# Fitting a nanobody to a DUF2316 family protein

A tryptophan, flanked on its helix by methionine and phenylalanine, offers a broad hydrophobic surface on this DUF2316 family protein from Gleimia hominis. Nothing here is measured in a laboratory: every structure and every outcome is computed.

Target sequence, possibly a single domain: MSINAKQCDATAHELQNLCNKLTVSPAWIATKLGYANEQYLHEVLAIAPSVNPAEVWRVRDFLCAVAAKEGVRVPAFSVLKSSMRSTAKMWFGNWEVPAVD

Starting nanobody: EVQLVESGGGLVQPGGSLRLSCAASGRTSNVFGMAWFRQAPGQEREFVAGIAFLFDYKLYADSVRGRFTNSRDNSKNTLYLQMNSLRAEDTAVYYCAAVDADSEYTEPTAEGFKYWGQGTLVTVSS

Numbering is sequential along each chain and follows no antibody scheme. At the start, the binder's CDR2 loop reaches from target Asn4 and Gln7 to Trp91 and Phe92, while CDR1 and CDR3 meet the helix carrying Trp91. Each step is compared with the working design, the best so far, which changes only when a variant beats it. Substituted residues always belong to the binder, and the residues they touch belong to the target.

## Step 1

In CDR2, Tyr57 contacts target Asn52, Pro53 and Phe92; in CDR3, Glu107 grazes Met90. What do Tyr57 to Phe and Glu107 to Asp do together?

Prediction: The pair is computed to be unfavorable. Phe57 loses Asn52, Asp107 still grazes Met90, and binder Phe55 loses its backbone hydrogen bond to Gln7. Either substitution could be responsible.

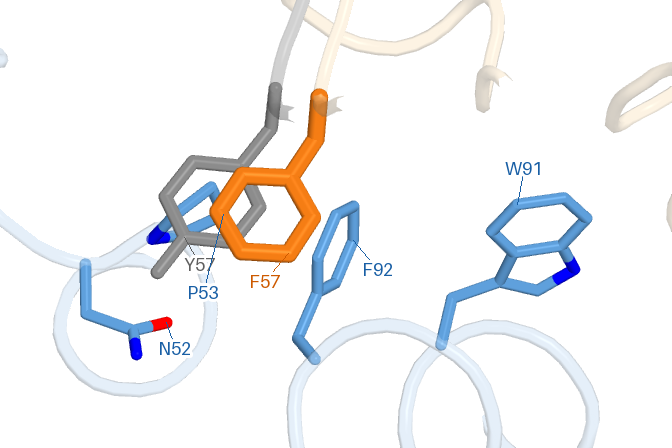
Tyr57 to Phe near Asn52, Pro53 and Phe92, with the old side chain gray, the new orange and target residues blue. Only one of the repeated predictions is pictured each time, with dashes for its possible hydrogen bonds; some don't hold up in repeat predictions, and the text doesn't count them.

## Step 2

Leu59 of CDR2 rests on Trp91, and Thr109 of CDR3 brushes Met90. How do Leu59 to Pro and Thr109 to Glu fare?

Prediction: They are predicted to impair binding. Pro59 keeps Trp91, but Glu109 finds no stable partner, and the nanobody shifts, taking its Phe32 off Trp91. Proline's backbone constraint or the added charge may be the cause.

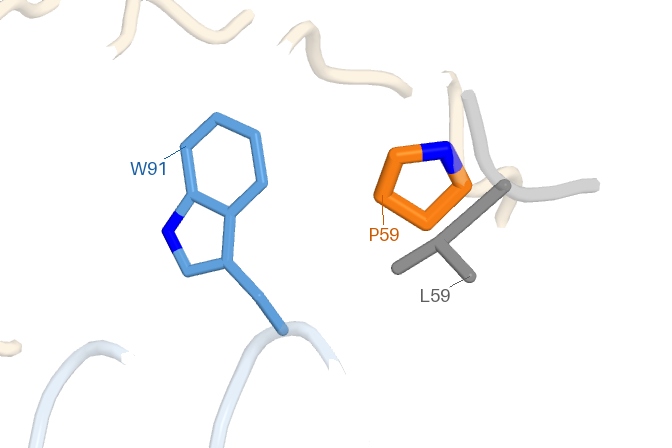
Leu59 to Pro beside target Trp91.

## Step 3

Within CDR2, Phe53 skims Gln7, while Leu54 contacts Leu80 and Phe92. What follows from Phe53 to Leu with Leu54 to Tyr?

Prediction: This is a large predicted loss. No reliable binding arrangement emerges, so contacts cannot explain it.

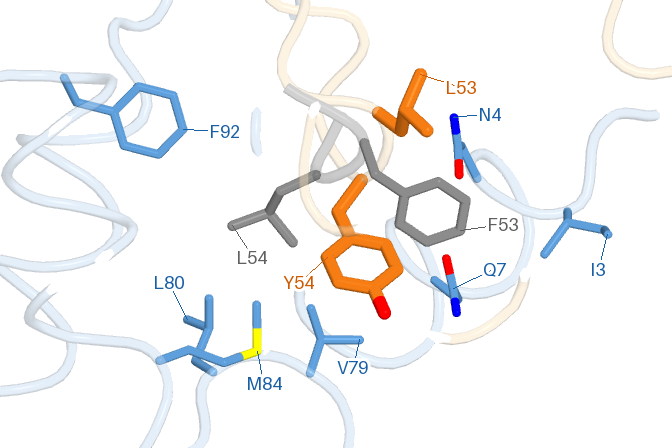
Phe53 to Leu and Leu54 to Tyr near target Gln7, Leu80 and Phe92.

## Step 4

Gly50 of CDR2 only just reaches Trp91. What does Gly50 to Tyr do?

Prediction: It is predicted to be very damaging, and the complex cannot be placed with confidence. A position occupied by glycine may simply lack room for a ring.

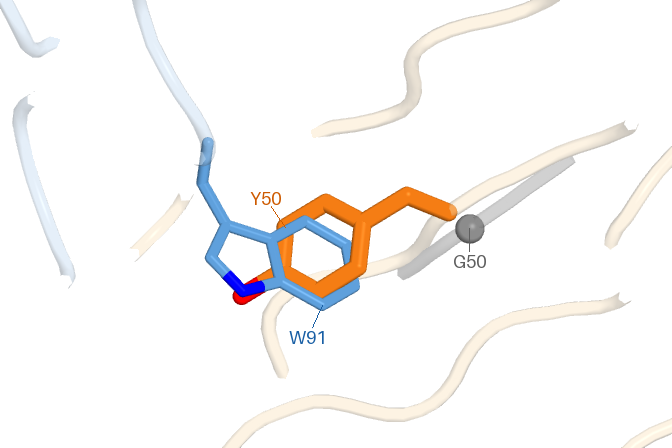
Gly50 to Tyr beside target Trp91, with the variant laid onto the earlier pose.

## Step 5

Phe32 of CDR1 lies against Thr87, Ala88, Trp91 and Phe92, and Thr106 of CDR3 against Ser86. How do Phe32 to Trp and Thr106 to Gln compare?

Prediction: Together they are predicted to be harmful. Trp32 adds Met84, but Gln106 makes only glancing contacts. The binder shifts, and its Phe55 loses backbone hydrogen bonds to Asn4 and Gln7 as others form. Extra bulk may displace CDR2.

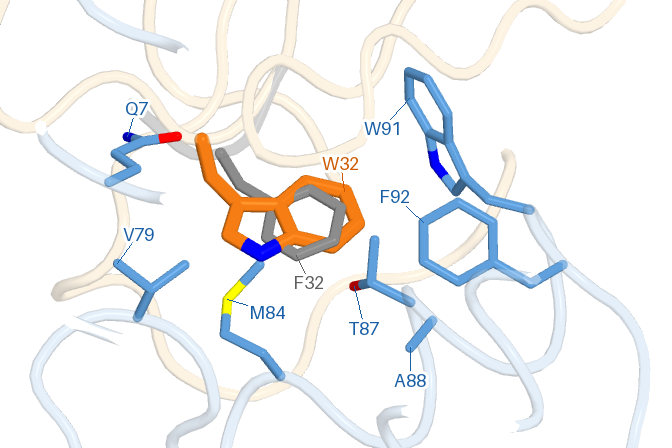
Phe32 to Trp near target Met84 and Trp91, with the old binder laid onto the new pose.

## Step 6

Ala52 of CDR2 sits against Trp91 and Phe92. What is the effect of Ala52 to Glu?

Prediction: It is predicted to improve binding and joins the working design. Glu52 keeps both partners, binder Phe55 gains Phe92, and binder Leu54 trades Leu80 and Phe92 for Gln7 and Val79. No salt bridge appears; the longer side chain may instead lie along the rings and reseat the loop.

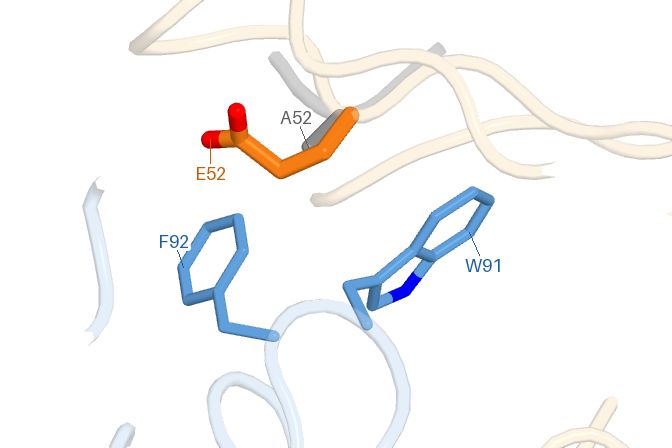
Ala52 to Glu against target Trp91 and Phe92.

## Step 7

Glu52 touches Trp91 and Phe92, and Leu54 now touches Gln7 and Val79. What happens with Glu52 to Ala and Leu54 to Phe?

Prediction: The combination is computed to be strongly unfavorable. Ala52 keeps both rings, while Phe54 contacts Val79 and Leu80 but not Gln7. Undoing the previous gain probably contributes.

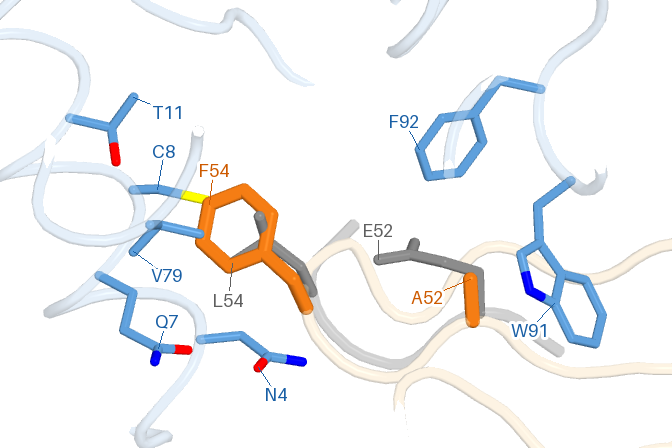
Glu52 to Ala and Leu54 to Phe near target Gln7, Val79 and Trp91.

## Step 8

Phe32 still meets Thr87, Ala88, Trp91 and Phe92; Tyr57 meets target Pro53, Trp91 and Phe92. What comes of Phe32 to Tyr with Tyr57 to Leu?

Prediction: A large loss is predicted, with no dependable model of the complex. Burying a hydroxyl or removing a ring could each disturb the packing around Phe92.

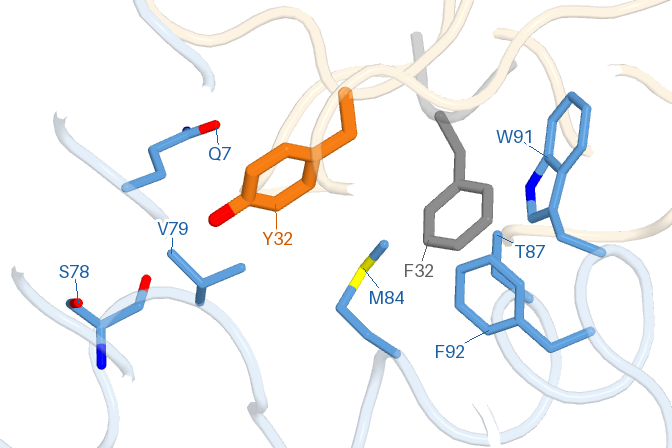
Phe32 to Tyr near target Thr87, Trp91 and Phe92.

## Step 9

Pro108 of CDR3 leans on Met90. How does Pro108 to Leu fare?

Prediction: The substitution is predicted to be harmful. Leu108 retains Met90, but binder Phe32 loses Ala88, Trp91 and Phe92. Removing proline's constraint may alter how the loops sit, without adding a partner in return.

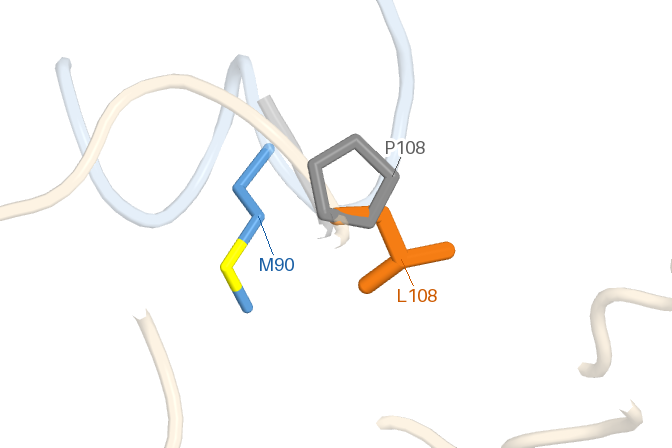
Pro108 to Leu beside target Met90.

## Step 10

Glu52 rests on Trp91 and Phe92, and Gly112 of CDR3 grazes Met90. What do Glu52 to Tyr and Gly112 to Glu bring?

Prediction: They are predicted to impair binding severely, leaving the arrangement uncertain. Both add bulk near the Trp91 helix, so crowding is plausible.

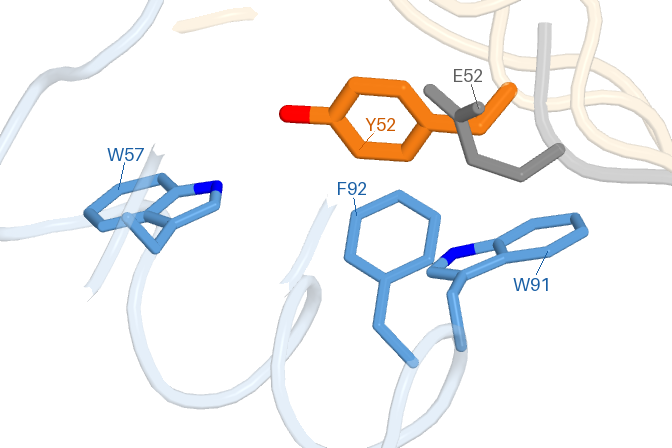
Glu52 to Tyr near target Trp57, Trp91 and Phe92.

## Step 11

Leu54 contacts Gln7 and Val79, while Asp56, also in CDR2, has no lasting partner. What results from Leu54 to Phe with Asp56 to Glu?

Prediction: This is a predicted gain, and both are carried forward. Phe54 covers Gln7, Cys8, Val79 and Leu80, and its backbone hydrogen-bonds to Asn4. Glu56, one carbon longer than aspartate, also bonds to Asn4. The contrast with step 7 suggests that the ring depends on Glu52, Glu56 or both.

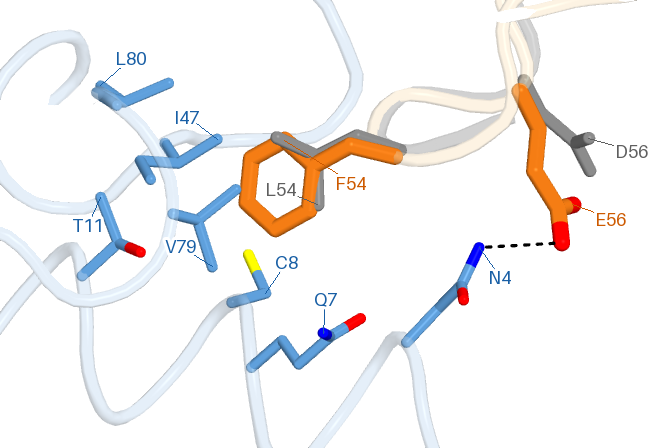
Leu54 to Phe and Asp56 to Glu near target Asn4, Gln7, Cys8 and Val79.

## Step 12

Phe113 of CDR3 presses against Met90 and Trp91. What does Phe113 to Lys do?

Prediction: It is computed to be unfavorable. Lys113 holds neither partner, probably because a flexible, charged chain replaces a flat hydrophobic face poorly.

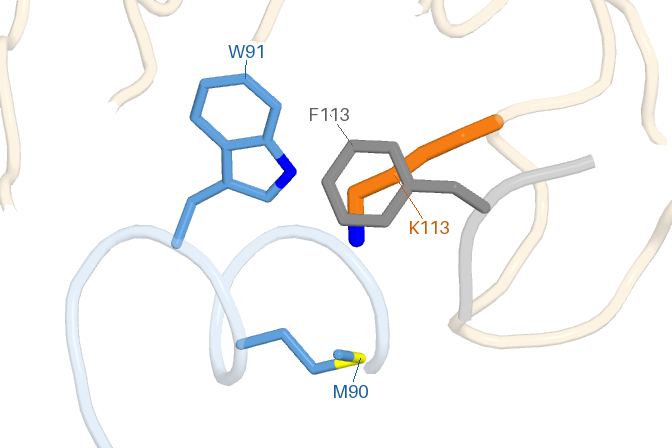
Phe113 to Lys beside target Met90 and Trp91.

## Step 13

Phe54 spans Gln7, Cys8, Val79 and Leu80 and bonds to Asn4; Asp102 of CDR3 brushes Ser83 and Thr87. How do Phe54 to Tyr and Asp102 to Ser fare?

Prediction: The pair is predicted to be highly damaging. Tyr54 hydrogen-bonds to Thr11 and the Gln7 backbone but loses Asn4 and Leu80, while Ser102 bonds to the Ser83 backbone. New hydrogen bonds may not repay the cost of taking polar groups out of water.

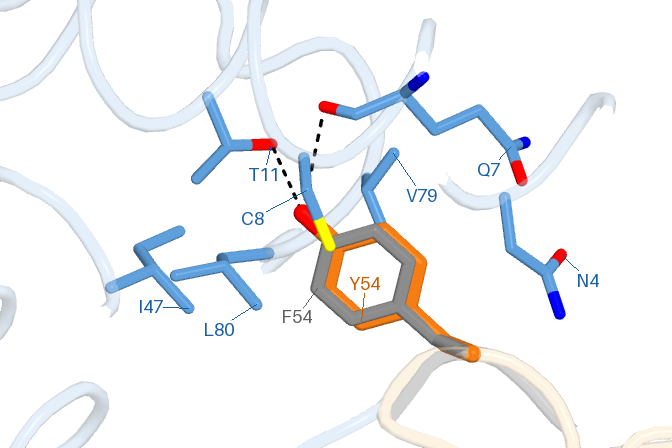
Phe54 to Tyr near target Gln7, Thr11 and Leu80.

## Step 14

Glu52 lies on Trp91 and Phe92, and Phe54 bridges the Gln7 helix and the Val79 loop. What follows from Glu52 to Ala with Phe54 to Ile?

Prediction: They bring a large predicted loss. Ala52 keeps both rings, but Ile54 touches only Val79, Leu80 and Met84, and binder Phe55 leaves Val56 and Phe92 for Gln7 and Cys8. The loop seems to lose its improved seating.

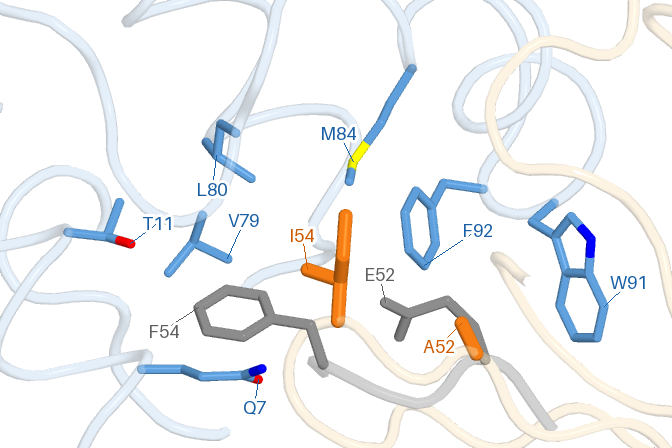
Glu52 to Ala and Phe54 to Ile near target Val79, Leu80 and Trp91.

## Step 15

In CDR3, Tyr105 skims Ser86, Thr87 and Met90, and Phe113 covers Met90 and Trp91. What do Tyr105 to Ala and Phe113 to Met do?

Prediction: The change is predicted to be harmful. Ala105 keeps the faint contacts, Met113 only grazes Trp91, and binder Thr106 loses Ser86 and Lys89. As step 12 suggests, position 113 may need its ring.

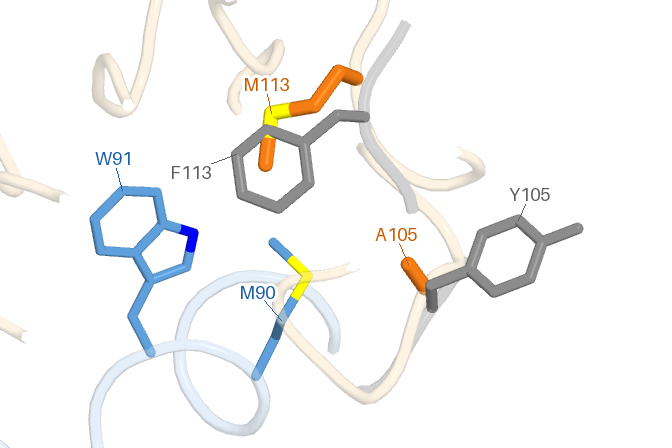
Tyr105 to Ala and Phe113 to Met, with target Met90 and Trp91.

## Step 16

Tyr57 now touches target Pro53 and Phe92. What is the effect of Tyr57 to Phe alone?

Prediction: It is predicted to be harmless but no better, so tyrosine stays. Phe57 keeps both partners and adds Trp91. The hydroxyl appears dispensable in this setting.

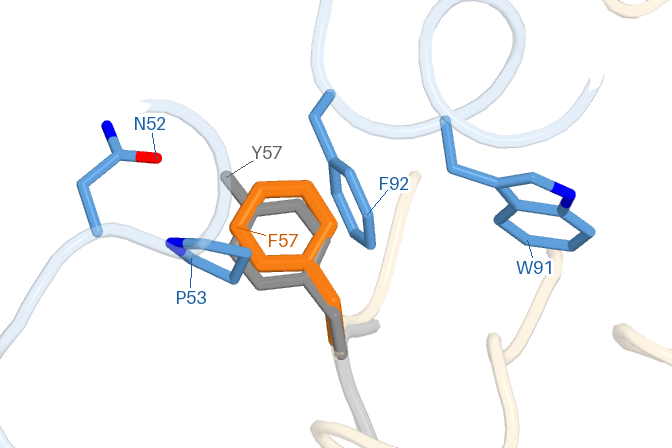
Tyr57 to Phe near target Pro53, Trp91 and Phe92.

## Step 17

Val99 of CDR3 contacts Thr87, Met90 and Trp91, while Pro108 contacts Met90. How do Val99 to Pro and Pro108 to Leu fare together?

Prediction: They are predicted to be advantageous, and both enter the working design. Pro99 and Leu108 each touch Met90 and Trp91, while binder Phe32 moves off Trp91 toward Met84. Unlike in step 9, leucine reaches the tryptophan, perhaps because Pro99 shapes the loop, though CDR2 has also changed since then.

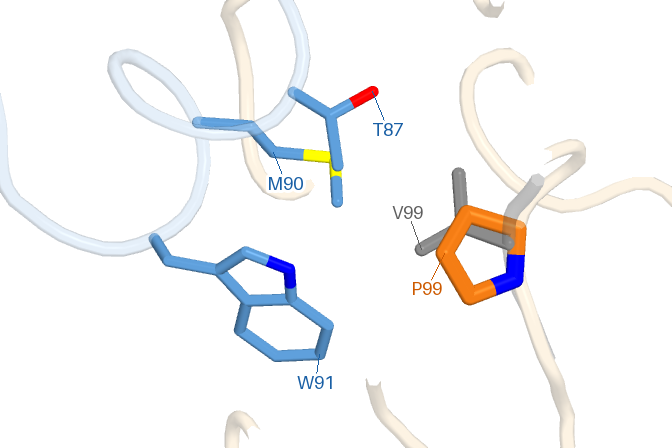
Val99 to Pro near target Thr87, Met90 and Trp91.

## Step 18

Phe55 of CDR2 nestles among target Ile47, Pro53, Val56, Leu80 and Phe92. What does Phe55 to Tyr do?

Prediction: It is computed to be strongly unfavorable. Tyr55 retains only Ile47 and Pro53. This hydrophobic pocket probably cannot accommodate a hydroxyl.

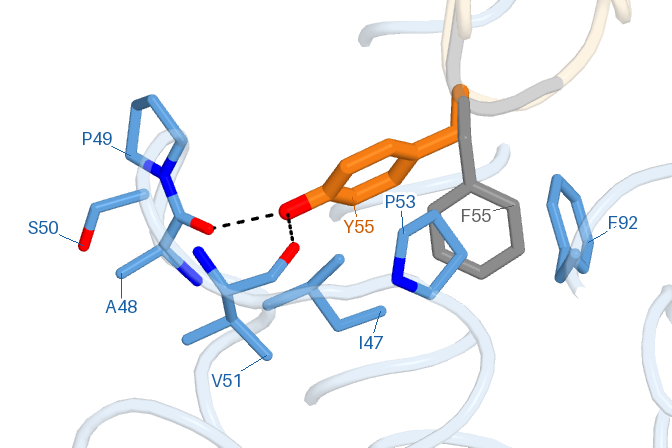
Phe55 to Tyr near target Ile47, Pro53 and Phe92.

## Step 19

Phe55 fills that same pocket, and Tyr57 adjoins it at target Pro53 and Phe92. What comes of Phe55 to Met with Tyr57 to Met?

Prediction: A large loss is predicted. Met57 keeps its partners, but Met55 loses Val56, Leu80 and Phe92. Hydrophobicity alone seems insufficient without the ring's shape.

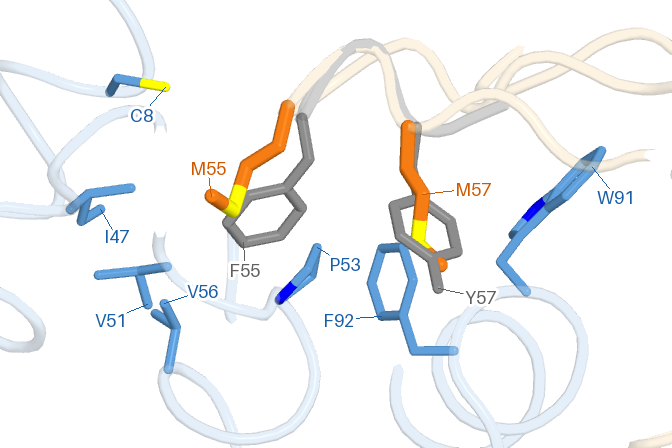
Phe55 to Met and Tyr57 to Met near target Ile47, Pro53, Val56 and Phe92.

## The final design and what the target wants

The best design comes from step 17 and carries Ala52 to Glu, Leu54 to Phe, Asp56 to Glu, Val99 to Pro and Pro108 to Leu. Its interface is confidently modelled, and it is predicted to bind far better than the start.

Final nanobody: EVQLVESGGGLVQPGGSLRLSCAASGRTSNVFGMAWFRQAPGQEREFVAGIEFFFEYKLYADSVRGRFTNSRDNSKNTLYLQMNSLRAEDTAVYYCAAPDADSEYTELTAEGFKYWGQGTLVTVSS

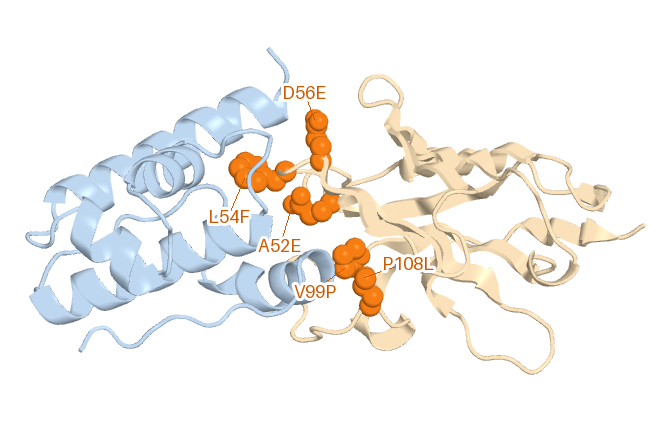
The final complex, with the target pale blue, the binder pale orange and side chains that differ from the start as orange spheres.

In CDR2, the predictions favor Phe55 in the hydrophobic pocket, Glu52 against target Trp91 and Phe92, and Phe54 between target Gln7 and Val79, paired with Glu56 bonding to target Asn4. Binder position 57 accepts either tyrosine or phenylalanine. In CDR3, they favor nonpolar cover for target Met90 and Trp91, supplied by Phe113 and the pair Pro99 and Leu108.

They disfavor a hydroxyl on binder ring 55, a bulky ring at 50 and lysine at 113. Less certainly, because other substitutions came along, they argue against tyrosine at 54, larger rings at 32 and methionine at 55 or 113.